Q: What is the target, and where does the binder sit?

A: It is a VapC family toxin from a type II toxin-antitoxin system of a Deltaproteobacteria bacterium. A 65-residue minibinder covers a broad site of helices, strands and loops. All structures and outcomes here are computed predictions, untested by experiment.

Q: The target sequence is: MIFVTDTHPLVFWASNRKQRLGKRARRIFQQVEQGRHSIIVAVIVLEETARLVEKKVVRLAVPFRRWAEELDRSANFQVQPYTIEILLESVALVAIRDPADRAIVATARHLRCPLITADDVIQDAKWVDTVWE

The starting binder is: MVTPEEFRRNLEEQRAELEEQLANAEGMSPDERRRLRELLEIVERGLDKPSFAAVFSLFRITIND

Computed backbone of the complex, before any changes:
């Protein structure tokens, strides 16, 4: 099965904080490591990760350029560009004020894939199917 | 931990599932068929790439408390 990830789930999974993942989200990432599922990373998620590095909220084992390129080259993750089709999905999401959240939800809606997110607002709004616990 | 061969077989199963959905597409809209083909292309691109386990140490993130 194919999922879209929010920024924080990806960061938790790639870190020593995997316990911060919801139970279902953690199992999905484990299955992605096995090739049983695939995860799509909207390109805005990579931008948000770069900002976390700039703010020293996180550190990467390698420079961000190499980190992003190797993630994109892995079979487990597919970086999804911000296409015109996804932009058009995002235009309809007027209630989402955060531009990154809007782009991430639009990506999941365009692909009709569940979004891995802990965000209660996104979960409750039902713009897309969500997975966490 | 799965081997590279096990990882590839599991990814091939994902491809086969999407191919089955496309084969059972009776009554499927052109947009839904295009979406499934887009997802199939995503999985097929992965079949030509190494698994994350092969590069795991490069992806490590340290969260600063």
């Amino acid at each position: 099965m194919i999922f879209v990830t929010d920024t924080h789930p990806l960061v938790f999974w790639a870190s020593n904080r995997k316990q911060r993942l919801g139970k279902r989200a953690r199992r999905i990432f484990q299955q992605v490591e096995q090739g049983r599922h695939s995860i799509i990373v909207a390109v805005i998620v990579l931008e948000e990760t770069a900002r976390l590095v700039e703010k020293k909220v996180v550190r990467l084992a390698v420079p961000f350029r190499r980190w992003a390129e190797e993630l994109d080259r892995s079979a487990n993750f597919q970086v999804q560009p911000y296409t015109i089709e996804i932009l058009l999905e995002s235009v309809a999401l007027v209630a989402i004020r955060d531009p990154a959240d809007r782009a991430i939800v639009a990506t999941a809606r365009h692909l009709r894939c569940p979004l891995i997110t802990a965000d209660d607002v996104i979960q409750d709004a039902k713009w897309v199917d969500t997975v966490w616990e | 931990m799965v081997t590279p061969e096990e990882f590839r077989r599991n990814l091939e199963e994902q491809r086969a599932e999407l191919e089955e959905q496309l084969a059972n597409a009776e009554g499927m809209s052109p947009d839904e068929r295009r979406r499934l083909r887009e997802l199939l292309e995503i999985v097929e691109r992965g079949l030509d790439k190494p698994s994350f386990a092969a590069v795991f140490s490069l992806f490590r993130i340290t969260i600063n408390d």

How are mutants compared?

A: Each is judged against the reference, the best design so far, initially the starting binder. Residues belong to the binder unless marked as the target's.

Q: Phe7 lies against target Glu33 to Gly35, Ala75 and Asn76, Phe52 against target Trp13 and Phe77, and Phe59 against target Trp67. Does leucine in place of Phe7 and Phe52, with tryptophan in place of Phe59, help or hurt?

A: It hurts predicted binding badly. Both leucines only graze the target, and Trp59 shifts to target Ala14, Leu71 and Phe77. Lost aromatic packing probably contributes.

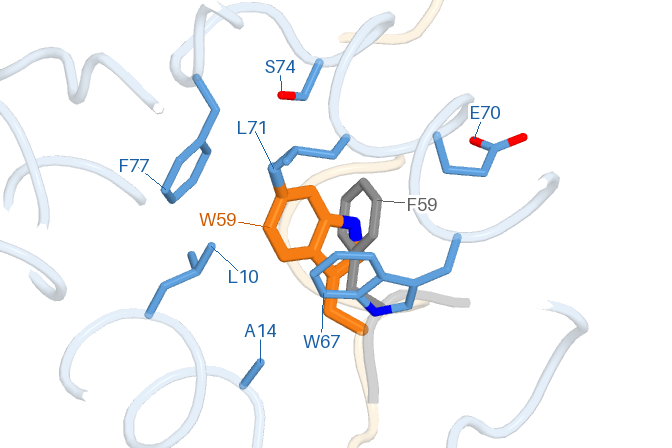
Tryptophan (orange) in place of Phe59 (gray), with target residues including Trp67, Leu71 and Phe77 in blue. In every panel, a dashed line is a polar contact in that particular model; the discussion ignores those that don't recur across predictions.

Q: Glu6 grazes target Gln34, Glu32 salt-bridges target Arg112, and Arg35 rests against that arginine. With leucine in place of Glu6 and Glu32, and methionine in place of Arg35, would binding suffer?

A: Yes, it is predicted to suffer. Met35 keeps the packing, but Leu32 cannot form the salt bridge, which may outweigh any relief from charge repulsion.

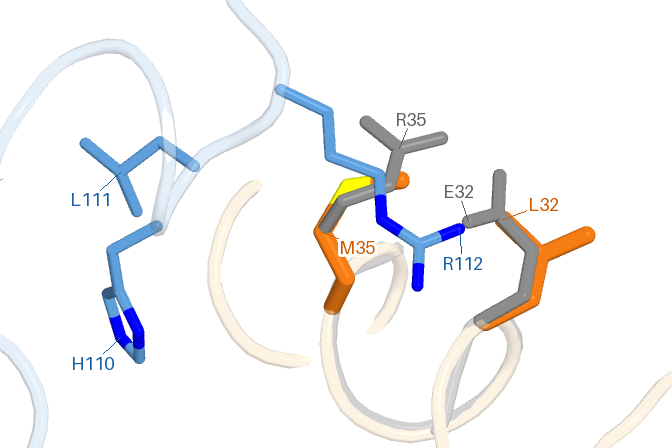
Methionine in place of Arg35 and leucine in place of Glu32, near target Leu111 and Arg112.

Q: Gly46 hardly reaches target Ala75, while Phe7 and Phe52 both touch target Asn76. Does affinity improve with alanine in place of Phe7 and Gly46, and proline in place of Phe52?

A: No, predicted affinity drops sharply. Ala7 makes little contact, and Pro52 keeps a backbone hydrogen bond but leaves target Trp13 and Phe77. Both seem too small.

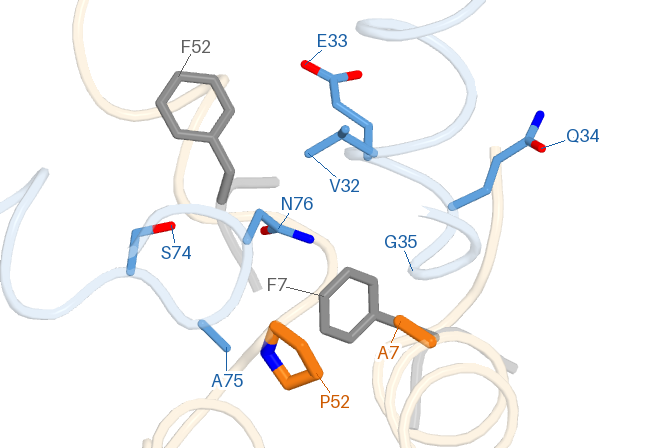
Alanine in place of Phe7 and proline in place of Phe52, near target Gly35 and Asn76.

Q: Ser51 skims target Ala75, which Phe7 covers, and Phe59 touches target Leu71. Are tryptophan in place of Phe7, asparagine in place of Ser51 and tyrosine in place of Phe59 together a gain, loss or neutral?

A: A large predicted loss. All three add hydrogen bonds, but Phe52 loses target Trp13 and Phe77. The polar gains apparently cannot replace that packing.

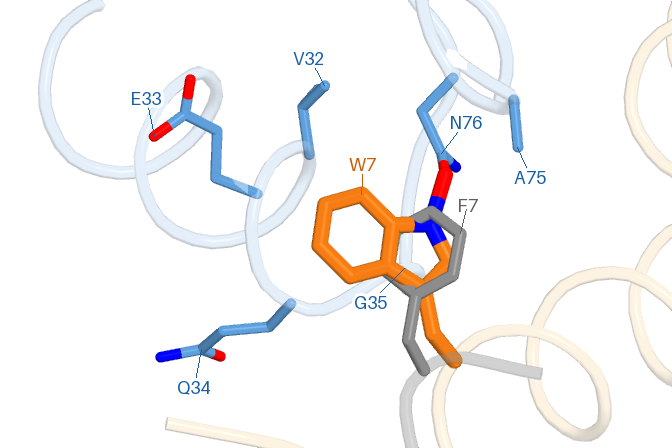
Tryptophan in place of Phe7, near target Glu33 and Asn76.

Q: Leu11 bonds backbone to backbone with target Gly35, Gln14 hydrogen-bonds to target Gly35, His37 and Ser38, and Leu18 brushes target Ile2. Do methionine in place of Leu11, lysine in place of Gln14 and tryptophan in place of Leu18 help or hurt?

A: They hurt greatly in the prediction. Met11 and Trp18 add packing, but both bonds to target Gly35 vanish. Glutamine, which both donates and accepts hydrogen bonds, may suit this backbone better than lysine.

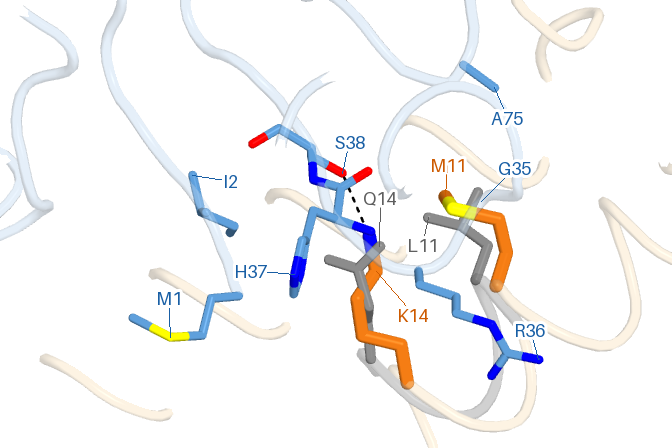
Lysine in place of Gln14 and methionine in place of Leu11, near target Gly35 to Ser38.

Q: Lys49 hydrogen-bonds to target Asp72 and Gln78, Phe52 meets target Trp13, and Phe56 grazes target Lys18. With glutamate in place of Lys49 and leucine in place of Phe52 and Phe56, would binding suffer?

A: Yes, modelled binding weakens. None of the three holds a lasting contact. Glutamate cannot donate lysine's hydrogen bonds, and losing the ring at 52 probably costs too.

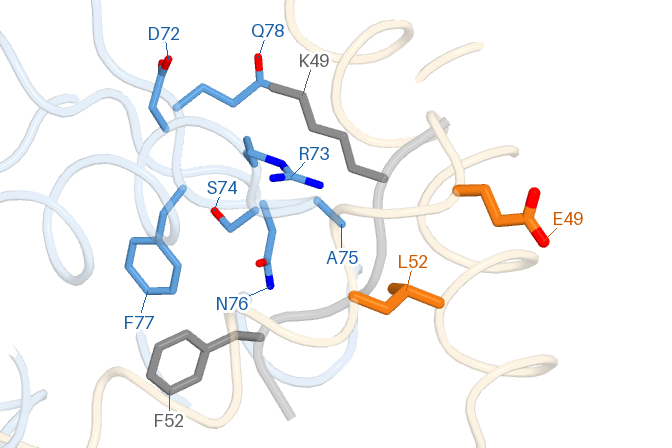
Glutamate in place of Lys49 and leucine in place of Phe52, near target Asp72 to Gln78.

Q: Leu11 bonds to target Gly35, Arg35 touches target Arg112, and Phe59 target Trp67. Does affinity improve with phenylalanine in place of Leu11 and tyrosine in place of Arg35 and Phe59?

A: No, predicted affinity is about steady, and the starting binder remains the reference. Phe11 adds packing and Tyr35 hydrogen-bonds to target Arg112, but Leu39 loses target Leu111 and Cys113, perhaps cancelling the gains.

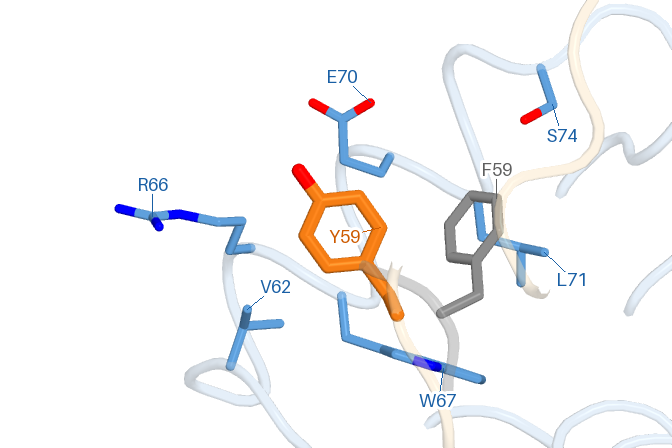
Tyrosine in place of Phe59, near target Val62, Arg66 and Glu70.

Q: Ile42 touches target Ile40 and Gln78, Phe56 skims target Lys18, and Leu58 skims target Glu70. Gain, loss or neutral for phenylalanine in place of Ile42, tyrosine in place of Phe56 and arginine in place of Leu58?

A: A predicted gain, and this mutant becomes the reference. Phe42 also reaches target Ile2, Ser38, Asn76 and Phe77, Tyr56 hydrogen-bonds to target Lys18, and Arg58 salt-bridges target Glu70. Broader packing or the new polar pairs could be responsible; their effects cannot be separated.

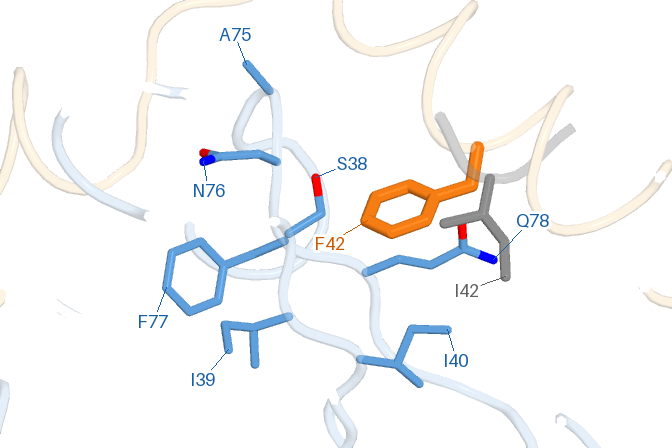
Phenylalanine in place of Ile42, near target Ile40, Phe77 and Gln78.

Q: Asn10 hydrogen-bonds to target Gln34, Glu13 brushes target Arg36, and Phe59's backbone bonds to target Trp67. Do isoleucine in place of Asn10, glutamine in place of Glu13 and proline in place of Phe59 help or hurt?

A: They are predicted to hurt severely. The binder cannot be placed reliably, so contacts offer no explanation. Proline might distort the third helix, and isoleucine lacks asparagine's hydrogen-bonding amide.

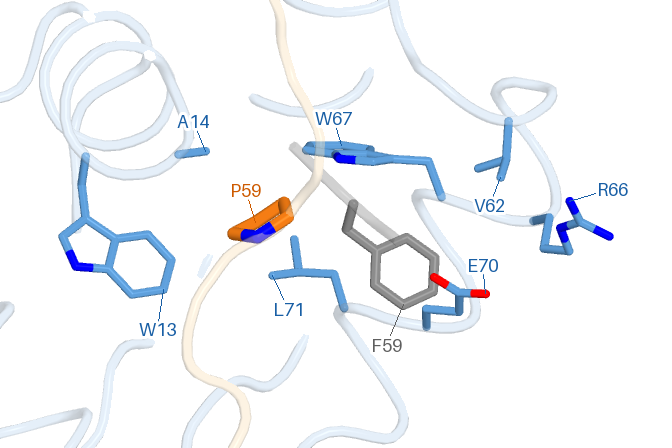
Proline in place of Phe59, near target Trp67 and Glu70.

Q: Gln14 bonds to target Gly35, His37 and Ser38, Leu39 touches target Ile2 and Cys113, and Lys49 lines target Arg73 to Ala75. With valine in place of Gln14, glutamate in place of Leu39 and arginine in place of Lys49, would binding suffer?

A: Yes, it is expected to. Arg49 bonds to target Asp72, but Val14 loses glutamine's hydrogen bonds and Glu39 brings charge against target Met1 and Ile2. Either could be costly.

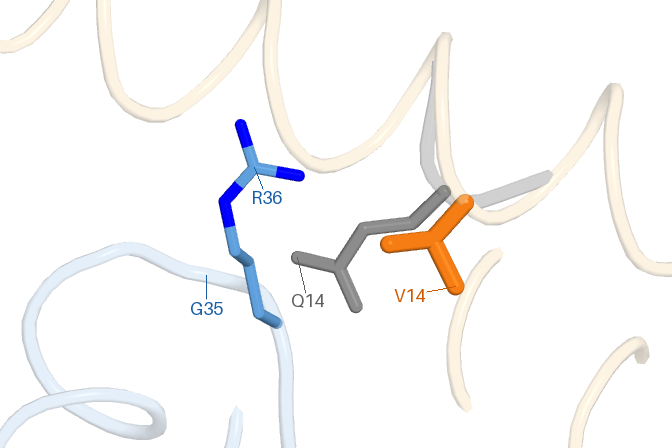
Valine in place of Gln14, near target Gly35 and Arg36, with the old binder overlaid on the new pose.

Q: Phe52 meets target Trp13 and Phe77, while Arg58 and Phe59 contact target Glu70. Does affinity improve with tryptophan in place of Phe52, alanine in place of Arg58 and leucine in place of Phe59?

A: No, computed affinity stays about level. Trp52 packs widely and hydrogen-bonds to target Glu33, and Leu59 fits against target Trp67 and Leu71. Losing Arg58's salt bridge may offset these additions.

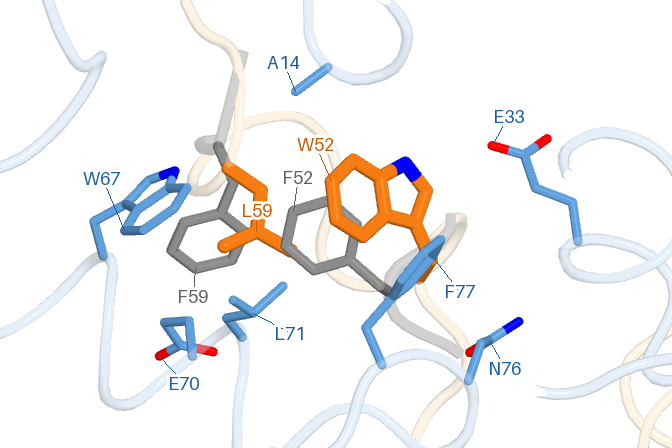
Tryptophan in place of Phe52 and leucine in place of Phe59, near target Glu33, Trp67 and Phe77.

Q: Leu11 and Gly46 lightly touch target Ala75, and Arg58 pairs with target Glu70. Gain, loss or neutral for methionine in place of Leu11, tryptophan in place of Gly46 and tyrosine in place of Arg58?

A: A large predicted loss, with no trustworthy arrangement to read contacts from. Tryptophan may not fit where glycine sits, and tyrosine cannot form the salt bridge.

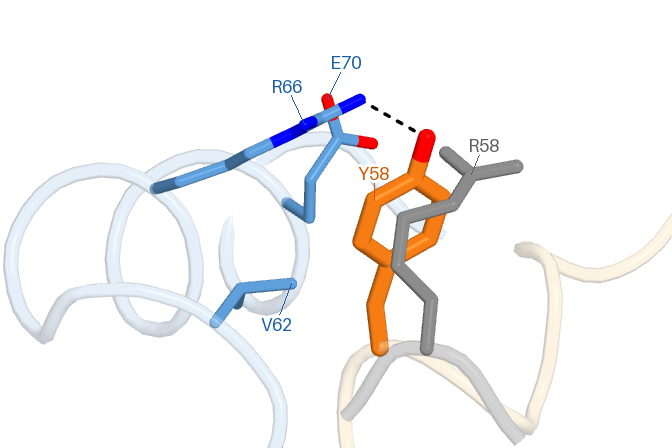
Tyrosine in place of Arg58, near target Val62, Arg66 and Glu70.

Q: Glu32 pairs with target Arg112, Phe42 covers target Ile2 and Ile40, and Thr62 lies along target Arg59. Do glutamine in place of Glu32, asparagine in place of Phe42 and tryptophan in place of Thr62 help or hurt?

A: They hurt modelled binding greatly. Trp62 keeps the backbone pairing, but the salt bridge goes and Asn42 moves toward target Asp72 to Ala75. Leaving the hydrophobic patch likely contributes.

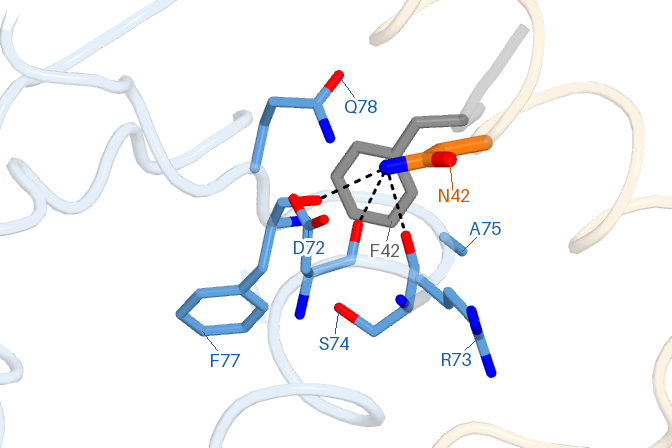
Asparagine in place of Phe42, near target Asp72, Ser74 and Phe77, with the old binder overlaid on the new pose.

Q: Leu11 grazes target Gly35, Leu39 touches target Ile2 and Cys113, and Asn64 bonds to target Lys56, Val57 and Arg59. With asparagine in place of Leu11, valine in place of Leu39 and serine in place of Asn64, would binding suffer?

A: Yes, heavily, the prediction says. Val39 loses target Cys113 and Ser64 loses target Arg59. Asn11 bonds to target Asn76, which Phe7 leaves. These modest changes do not fully explain the drop.

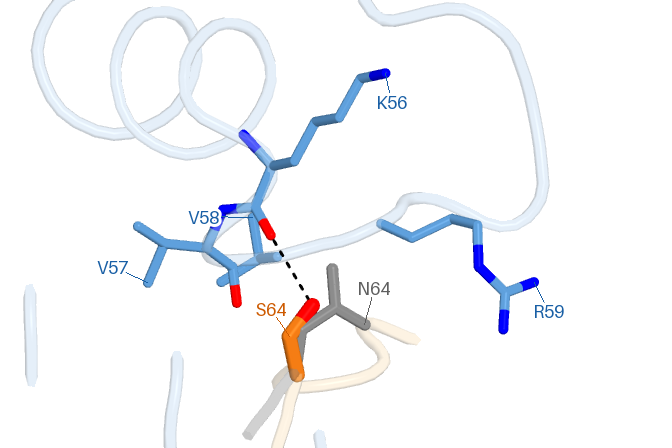
Serine in place of Asn64, near target Lys56 to Arg59.

Q: Phe42 covers target Ile40, Lys49 lines target Arg73 to Ala75, and Tyr56 bonds to target Lys18. Does affinity improve with tyrosine in place of Phe42, arginine in place of Lys49 and phenylalanine in place of Tyr56?

A: No, predicted affinity roughly holds. Tyr42 bonds to target Gln80, Arg49 to target Asp72, and Phe56 touches target Trp13. Narrower packing at 42 and the loss of Arg58's salt bridge may balance these.

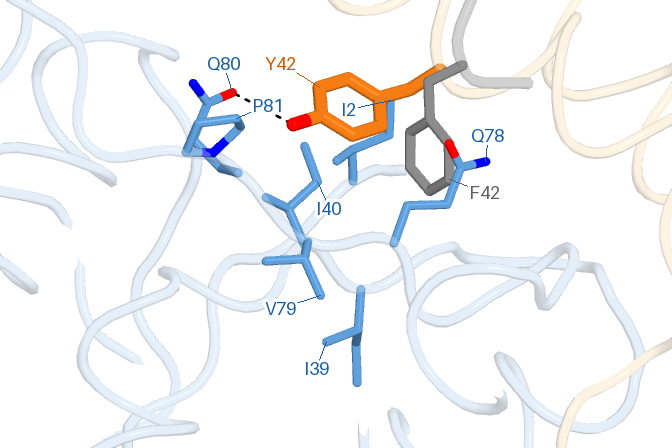
Tyrosine in place of Phe42, near target Ile40, Gln78 and Gln80.

Q: Phe7 sits between target Gly35 and Asn76, Glu17 brushes target Met1, and Phe42 spans target Ile2 and Ile40. Gain, loss or neutral for tyrosine in place of Phe7, methionine in place of Glu17 and histidine in place of Phe42?

A: A predicted loss. Tyr7 keeps its packing and bonds to target Asn76, while His42 makes the same contacts as Tyr42, so the cause is unclear. Burying more polar rings may carry a cost.

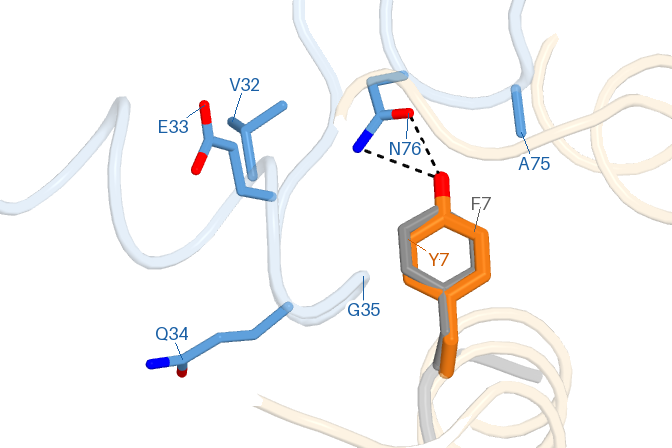
Tyrosine in place of Phe7, near target Glu33, Gly35 and Asn76.

Q: Phe7 touches target Glu33, Phe59 target Glu70, and Ile63 target Val11, Ser15 and Arg17. Do tyrosine in place of Phe7, leucine in place of Phe59 and alanine in place of Ile63 help or hurt?

A: They hurt predicted binding badly. Ala63 scarcely reaches the target and Tyr7 packs less widely. Since the other two substitutions appear in mutants that fare better, lost packing at 63 is the leading suspect.

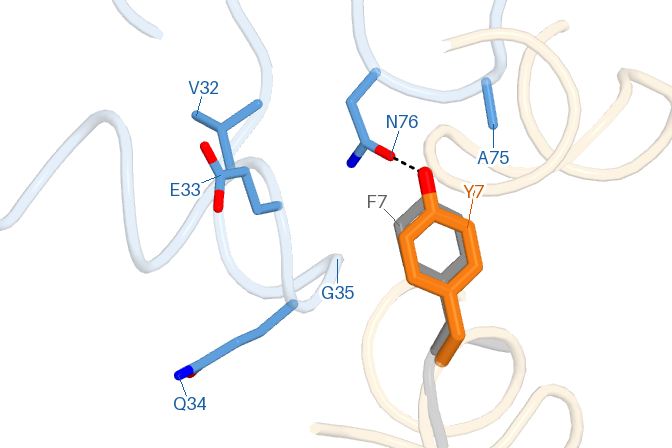
Tyrosine in place of Phe7, near target Gln34, Ala75 and Asn76.

Q: Gln14 bonds to target Gly35, His37 and Ser38, Glu17 skims target Met1, and Glu32 pairs with target Arg112. With leucine in place of Gln14 and Glu32, and aspartate in place of Glu17, would binding suffer?

A: Yes, computed binding falls steeply. Leu14 rests on target Met1 and His37 without hydrogen bonds, and Leu32 only grazes target Arg112. Removing two polar anchors is the likely cause.

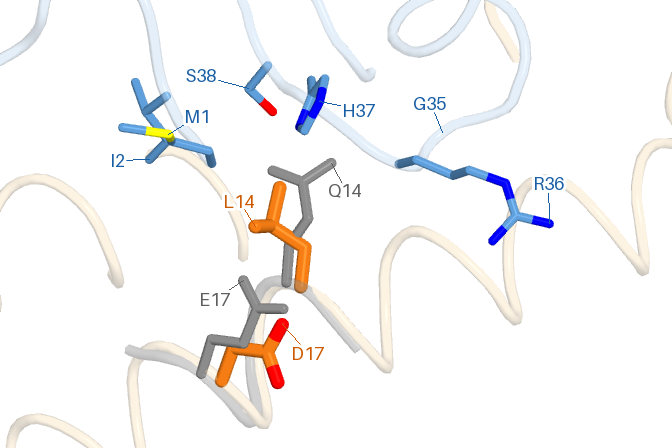
Leucine in place of Gln14 and aspartate in place of Glu17, near target Met1, His37 and Ser38.

Q: Lys49 lines target Arg73 to Ala75, Phe59 rests on target Glu70, and Arg60's backbone pairs with target Ala61. Does affinity improve with arginine in place of Lys49, leucine in place of Phe59 and histidine in place of Arg60?

A: Yes, predicted affinity improves, making this the reference. Arg49 bonds to the backbone of target Asp72, Leu59 adds packing against target Trp67 and Leu71, and His60 keeps the pairing. Arginine's reach and leucine's fit may help, but each also appears in neutral and weaker mutants, so credit goes to the combination.

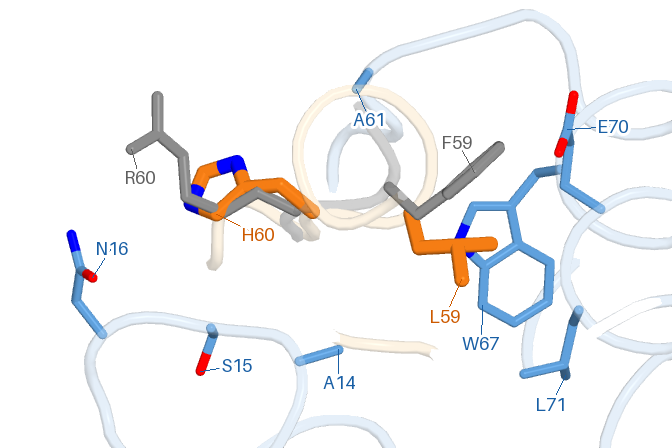
Leucine in place of Phe59 and histidine in place of Arg60, near target Ala61, Trp67 and Leu71.

Q: Which design is best overall?

A: That last mutant, predicted to be far better than the start. It carries Phe42, Arg49, Tyr56, Arg58, Leu59 and His60: MVTPEEFRRNLEEQRAELEEQLANAEGMSPDERRRLRELLEFVERGLDRPSFAAVYSRLHITIND

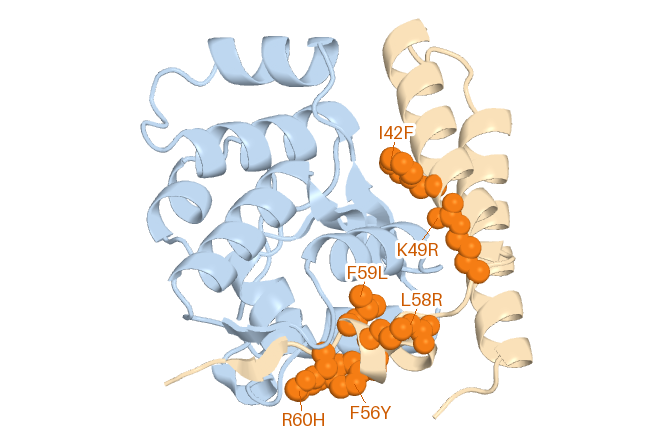
The final complex, with the target pale blue, the binder pale orange and side chains differing from the start as orange spheres.

Q: What does this target want from a binder?

A: The predictions favor hydrophobic anchors: phenylalanine at 7 between target Gly35 and Asn76, a large aromatic at 52 against target Trp13 and Phe77, and phenylalanine or perhaps tyrosine at 42 over target Ile40. Leucine suits 39 and 59, while Ile61 and Ile63 pack from a strand paired with the target's backbone.

They also favor specific polar partners: Gln14 for target Gly35, His37 and Ser38, Glu32 for target Arg112, Arg49 for the backbone of target Asp72, Tyr56 for that of target Ala14, and Arg58 for target Glu70.

They disfavor shrinking 7, 52 or 63, replacing Gln14 or Glu32, and putting a small polar residue at 42, bulk at 46, acid at 49 or proline at 59. Because every mutant combines substitutions, each preference is an inference, but extra hydrogen bonds repeatedly fail to make up for lost packing.